# Reading a minibinder's interface with an Rrf2 family regulator

The binder covers a largely helical surface of an Rrf2 family transcriptional regulator from Bacteroidota, extending over nearby strands and loops. This surface is rich in lysine, mixed with aspartate, polar residues and hydrophobic side chains.

Target sequence: MRFNTKVRYGLRVMIDIAINQGKGQGVFQKDISFRQDISLKYLDSIINSLKVAGLIKKAGPRKGYILSRSVNEISLMDIEKAFNTPVEIQECLSNPDICKMHGICKARKVWSSLNDRIMRFLNDVKLSDILEENLPE

Starting minibinder, 91 residues: SRRERREEEIFAAKDRAERDFIRAVRRAGGDPDRIRAAMDDFMRAVQRATGRDPDDALDMLMAVIYYGEDVQRALSPSELAQLKAIGEEMQ

Structure prediction before any mutation:
């Protein structure tokens, strides 16, 4: 399992929008770039992925970005999915037919249990939980 | 991968749009109508390359004007001030 750099930056962008969206016009790309020290070209890729995933939208004509849902309705899993294929520990968990020992493999139960716990964690952590912890700089 | 190639193509198209924008602004000689046309051309080029709507294109244009390294290096303070003024009216 691996979180790519885009997920880490995507989370920072979502937090920035959550904090700053209430200032009337939403959050503009240039202001995110400045506050988060993210290059314009890289930031544009991040924003497009978040928009396609339905996590952000424009506040209106000529306005900046806002979150599409409440901060307590956006999970860490939602953000991870914007940049990656579904999280899986081992290929045989998502495609049982590729493992010759699938029906008798005791190790598969261990990995399935771990995967379920990881998935629950990613779904349980909401953007609101992150904001309440006063994240370090 | 196909996604990586698509992203590279979008990056190259945006880079070309930025170079064309710089050239057009330099040639405009401070003419506000020619400056506005250069801004519109940039936004259209970015929309073609990315498939994103006009409000996103305007947001990208303003980002380039304020913090685009090549734009900041290539254009005079007077040109940059004019771009910012016209762009703020468009937002």
């Amino acid at each position: 399992m691996r979180f790519n750099t885009k997920v880490r930056y995507g989370l920072r962008v979502m937090i920035d929008i959550a904090i700053n969206q209430g200032k009337g016009q939403g959050v503009f790309q240039k202001d995110i770039s400045f506050r988060q020290d993210i290059s314009l070209k890289y930031l544009d890729s991040i924003i497009n992925s978040l928009k396609v995933a339905g996590l952000i939208k424009k506040a209106g004509p000529r306005k900046g970005y806002i979150l599409s849902r409440s901060v307590n309705e956006i999970s860490l899993m939602d953000i991870e999915k914007a940049f990656n294929t579904p999280v899986e520990i081992q290929e045989c968990l998502s495609n049982p037919d590729i493992c010759k020992m699938h029906g008798i493999c005791k190790a598969r139960k261990v990995w399935s249990s771990l995967n379920d716990r990881i998935m629950r964690f990613l779904n349980d952590v909401k953007l609101s939980d992150i904001l309440e912890e006063n994240l370090p700089e | 991968s196909r996604r990586e190639r698509r992203e590279e193509e979008i990056f190259a198209a945006k880079d070309r749009a930025e170079r064309d924008f710089i050239r057009a602004v330099r040639r405009a000689g401070g003419d506000p109508d020619r400056i506005r046309a250069a801004m519109d051309d940039f936004m259209r080029a970015v929309q073609r390359a990315t498939g994103r709507d006009p409000d996103d294109a305007l947001d990208m244009l303003m980002a380039v004007i304020y913090y685009g390294e090549d734009v900041q290096r290539a254009l005079s303070p007077s040109e940059l001030a004019q771009l910012k003024a016209i762009g703020e009216e468009m937002q």

The binder's first helix meets target K6, K41 and D44, while its third helix runs past target F28, Q29, K30, L40, K51 and K58. All structures and binding changes here are computed, not measured. Each variant is compared with the current lead, which at first is the starting design.

## D56L

What happens when leucine replaces aspartate 56 in the binder's third helix?

Prediction: D56L is expected to hurt badly. The aspartate forms salt bridges with target K51 and K58 and a hydrogen bond to target Y65. Leucine can offer neither kind of interaction, which may be why this variant cannot be placed reliably on the target.

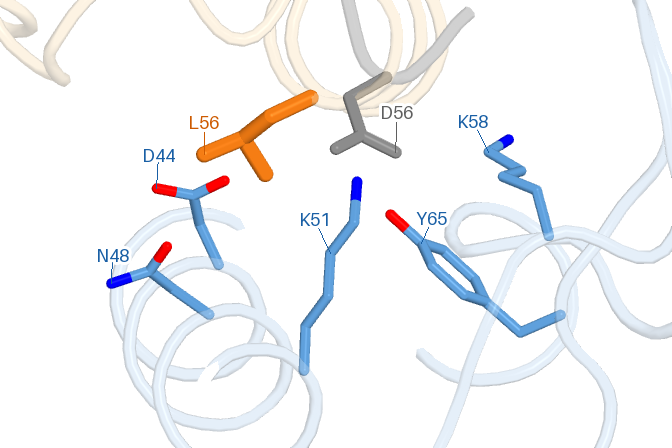
D56L beside target D44, N48, K51, K58 and Y65, with the old side chain gray, the new one orange and target residues blue. In every panel, a dashed line is a polar contact in that particular model; a bond that most other predictions lack is treated as absent in the text.

## D53N

How does asparagine compare with aspartate in the loop before that helix?

Prediction: D53N is expected to hurt greatly. Binder D53 pairs with target K51, whereas the variant has no dependable bound model. Asparagine keeps roughly the same shape, so the negative charge is probably what matters.

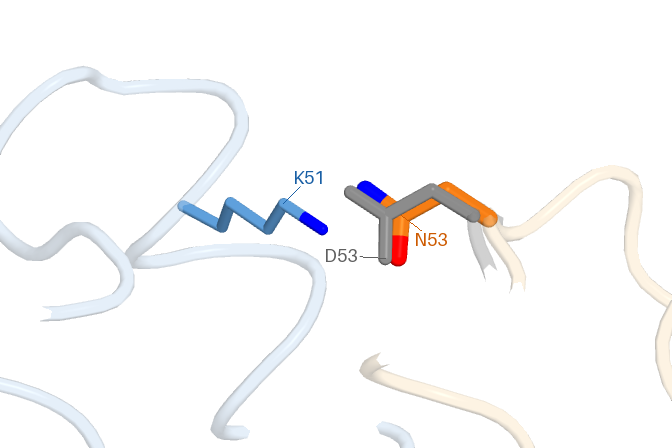
D53N beside target K51.

## V46F

What does exchanging valine for phenylalanine do in the binder's second helix?

Prediction: V46F is expected to help. Valine makes no lasting target contact, but the longer phenylalanine rests against target D44, perhaps filling spare room. Binder K14 and D15 also settle against target K41, and binder E18 gains a salt bridge to it, although binder R3 loses its hydrogen bond to target S49. This variant becomes the current lead.

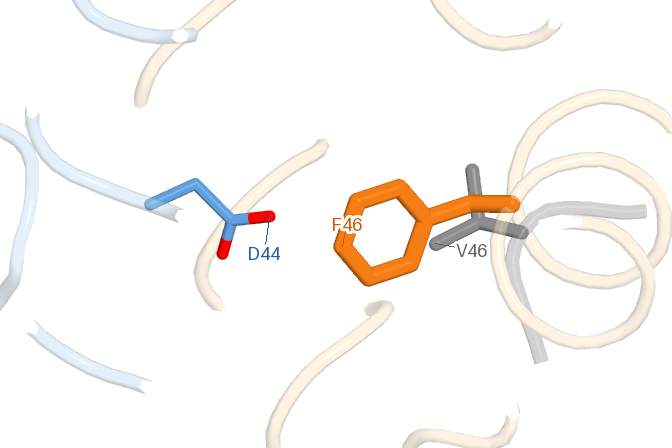
V46F beside target D44.

## G68Y

How does the current lead respond to tyrosine in place of loop glycine 68?

Prediction: G68Y is expected to hurt severely. Glycine only grazes target L40. Tyrosine lies against target K41 and hydrogen-bonds to it, while binder Q91 loses contact with target F28. These contacts hardly explain so large a setback; the loop may need glycine's backbone freedom.

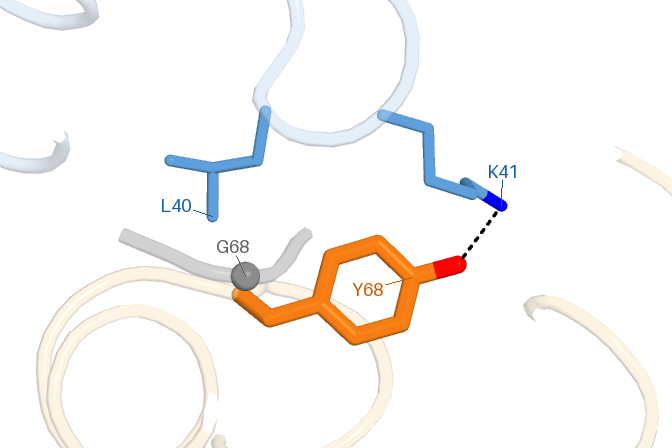
G68Y near target L40 and K41.

## A63I

What if alanine 63, in the binder's third helix, becomes isoleucine?

Prediction: This replacement is expected to hurt a great deal. Alanine nestles against target K30 and L40, and with isoleucine no convincing complex emerges. The space may be too tight for a larger side chain.

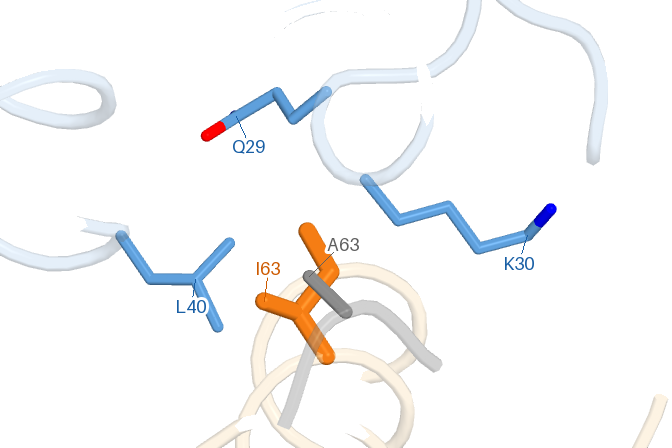
A63I with target Q29, K30 and L40.

## R52N

What follows from replacing the binder's loop arginine 52 with asparagine?

Prediction: R52N is expected to hurt sharply. Despite lying near positive target K51, arginine forms a salt bridge with target D44 and hydrogen bonds with target N48 and Y65. The variant's placement is uncertain, plausibly because asparagine lacks both the reach and the charge.

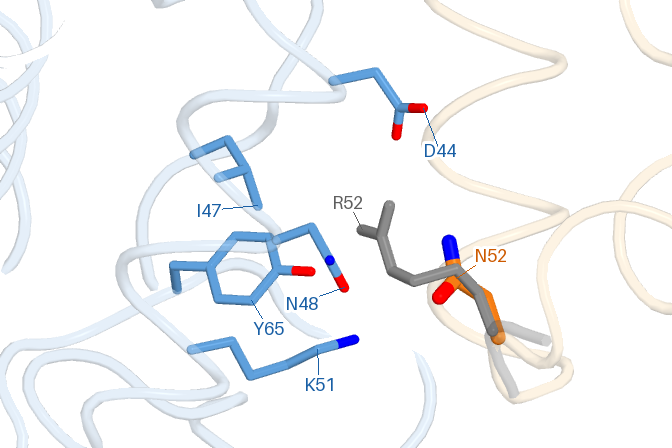
R52N among target D44, I47, N48, K51 and Y65.

## A63L

How does leucine fare at binder position 63?

Prediction: A63L is expected to hurt heavily. Leucine touches target Q29 and K30 but gives up alanine's contact with target L40. Binder R52, D53 and D55 also lose polar links to target Y65, K51 and R62, respectively. Since leucine suits helices well, bulk is the likelier problem it shares with isoleucine.

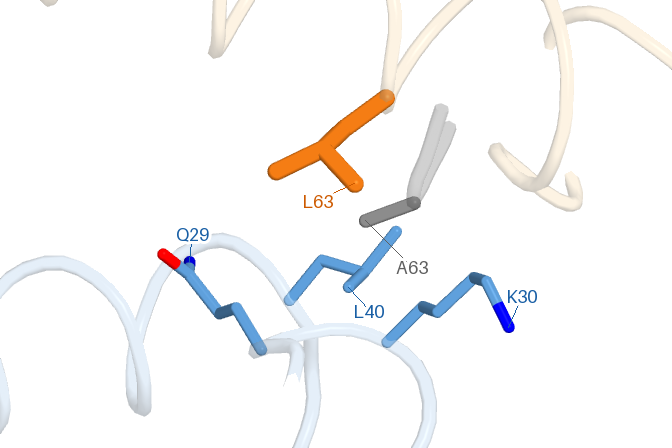
A63L with target Q29, K30 and L40.

## D59H

What is the effect of histidine in place of aspartate 59 in the binder's third helix?

Prediction: D59H is expected to hurt greatly. The aspartate sits against target F28 and Q29, hydrogen-bonds to the Q29 backbone and pairs with target K58. Histidine, larger and usually neutral, probably cannot reproduce this arrangement, and the variant yields no trustworthy bound structure.

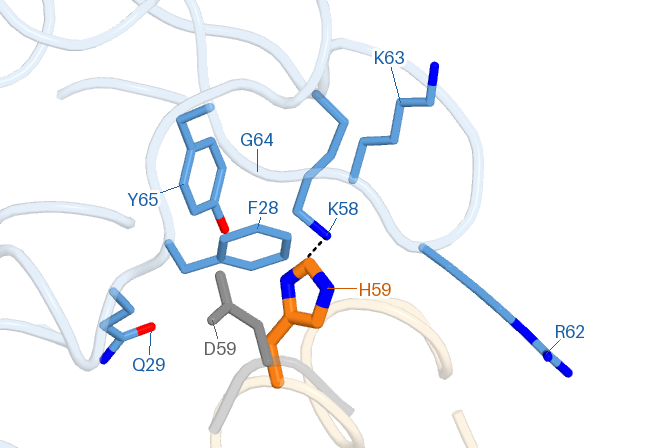
D59H with target residues including F28, Q29, K58 and Y65.

## G68V

What does valine do at binder loop position 68?

Prediction: G68V is expected to hurt badly. Like glycine, valine only brushes target L40. Binder D56 gains a salt bridge to target K58, while the backbone of binder M90 loses its hydrogen bond to target R62. Contacts again explain little, but both replacements here are consistent with a loop shape that favors glycine.

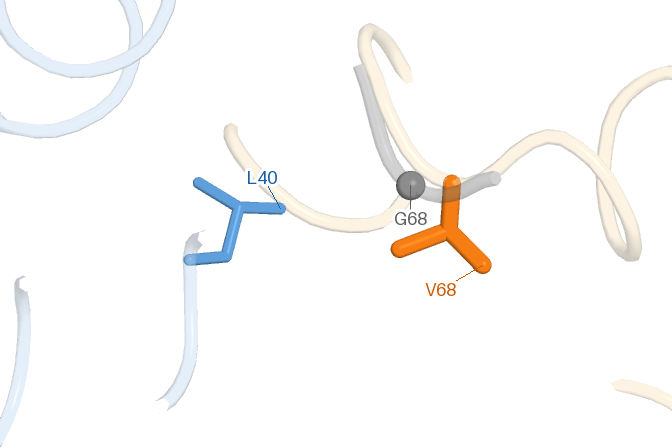
G68V near target L40.

## D59L

Suppose binder aspartate 59 becomes leucine: what changes?

Prediction: D59L is expected to hurt severely. A hydrocarbon side chain cannot keep the salt bridge to target K58 or the hydrogen bond to the backbone of target Q29, and no reliable binding arrangement appears. As with histidine, losing a compact negative group is the likely cause.

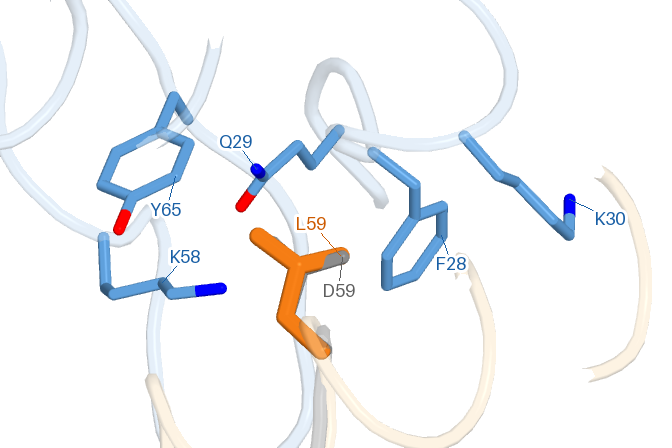
D59L laid onto the earlier design's pose, with target F28, Q29, K30, K58 and Y65.

## Y66L

How does leucine compare with tyrosine 66, late in the binder's third helix?

Prediction: Y66L is expected to hurt a great deal. Both side chains touch target K30. Binder D56 gains a salt bridge to target K58, but binder K14 and D15 stop packing against target K41, and binder R52 loses its hydrogen bond to target N48. The broad ring may support K30 better and so steady the wider interface.

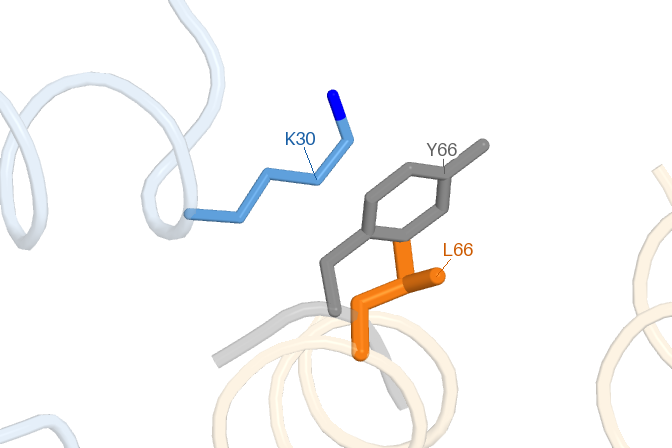
Y66L beside target K30.

## R52H

What happens with histidine at binder loop position 52?

Prediction: R52H is expected to hurt heavily. Histidine still rests against target N48, but the salt bridge to target D44 becomes a hydrogen bond, and the hydrogen bonds to target N48 and Y65 disappear. Binder Q91 also leaves target F28. Together with R52N, this suggests a need for arginine's length and charge.

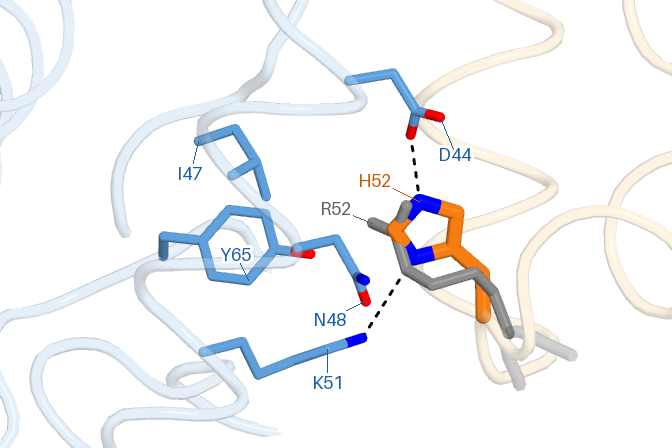
R52H among target D44, I47, N48, K51 and Y65.

## E18L

What if leucine replaces glutamate 18 in the binder's first helix?

Prediction: E18L is expected to hurt. Glutamate pairs with target K41, whereas leucine finds no consistent partner. Binder K14 and D15 lose their packing against that lysine, and binder R52 loses its hydrogen bond to target N48. The negative charge may help hold K41 in place.

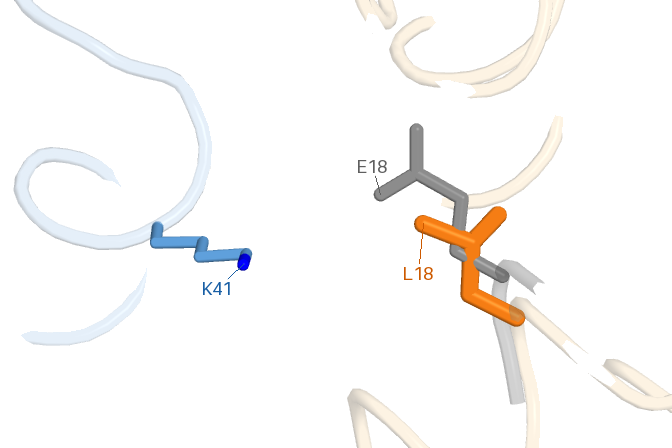
E18L near target K41.

## M60Y

How does tyrosine fare in place of methionine 60 in the binder's third helix?

Prediction: M60Y is expected to help greatly. Methionine touches target D44, while tyrosine spreads across target L40, K41 and D44. Binder A63 also gains contact with target Q29, though binder R52 loses its hydrogen bond to target Y65. The ring probably suits the nonpolar surface offered by the leucine and the lysine's carbon chain. This variant, which retains V46F, becomes the current lead.

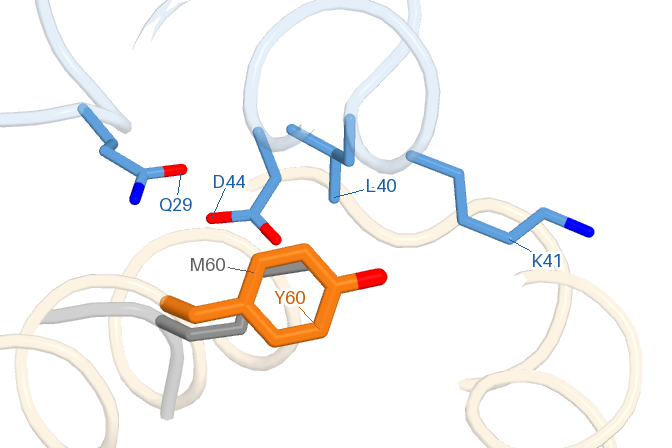
M60Y with target Q29, L40, K41 and D44.

## D59N

What does asparagine do at position 59 of the current lead?

Prediction: D59N is expected to hurt. Asparagine trades aspartate's contacts with target F28, Q29 and K58 for a hydrogen bond to the backbone of target K63. Binder D53 picks up a salt bridge to K58, and binder A63 loses contact with Q29. Similar shape apparently cannot make up for the missing charge.

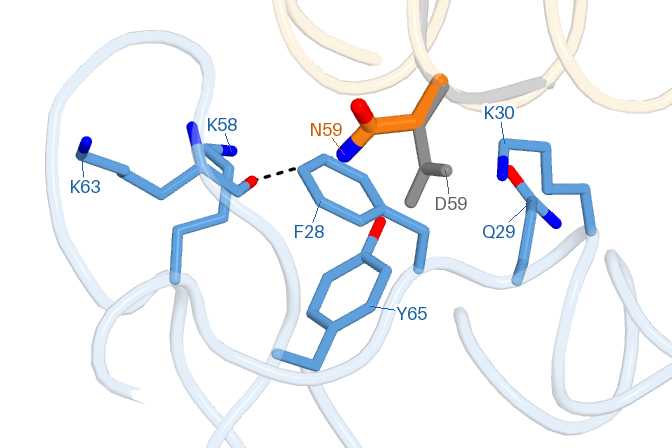
D59N with target F28, Q29, K30, K58, K63 and Y65.

## F46P

What results from replacing phenylalanine 46 with proline in the binder's second helix?

Prediction: F46P is expected to hurt. The ring's contact with target D44 vanishes, and proline makes no stable substitute. Binder F11, D55 and Y67 gain contacts with target Y42, K58 and L40, respectively, while binder A63 loses L40. Like valine, proline is probably too short to reach the target, and it may also distort the helix.

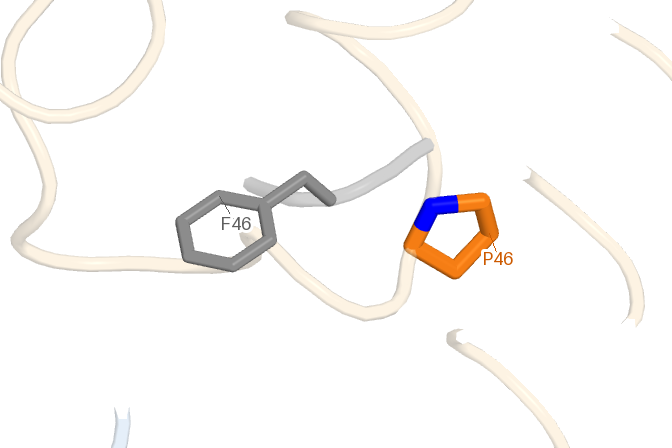
F46P with the old binder laid onto the new pose and no target residue close enough to be drawn.

## The design with V46F and M60Y

The best design overall carries V46F and M60Y. It is predicted to bind far better than the start, and its interface is modelled with confidence.

Final sequence: SRRERREEEIFAAKDRAERDFIRAVRRAGGDPDRIRAAMDDFMRAFQRATGRDPDDALDYLMAVIYYGEDVQRALSPSELAQLKAIGEEMQ

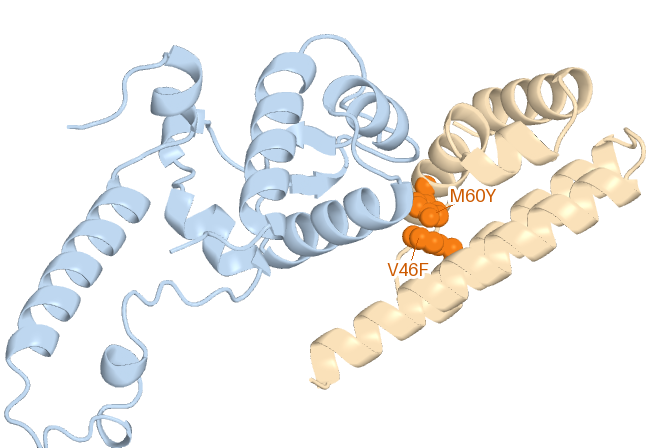
The whole final complex, with the target pale blue, the binder pale orange and the side chains changed by V46F and M60Y as orange spheres.

## What this target wants from a binder

The predictions favor aromatic side chains over the target helix bearing L40, K41 and D44: tyrosine at binder position 60 above all, and phenylalanine at 46. They also prefer tyrosine to leucine at binder position 66, against target K30.

Around this packing, they favor matched charges. Binder aspartates 53, 56 and 59 engage the patch formed by target K51 and K58, and binder arginine 52 reaches target D44 and N48. Glutamate is preferred to leucine at binder position 18, although its salt bridge to target K41 is not among the final design's contacts.

The computed results argue against neutralizing these charges, even with a similarly shaped amide, and against proline at binder position 46. They also favor leaving binder A63 and G68 small: added bulk is expected to help where there seems to be room for it, and to hurt where a close fit or a loop's shape appears to depend on a small residue.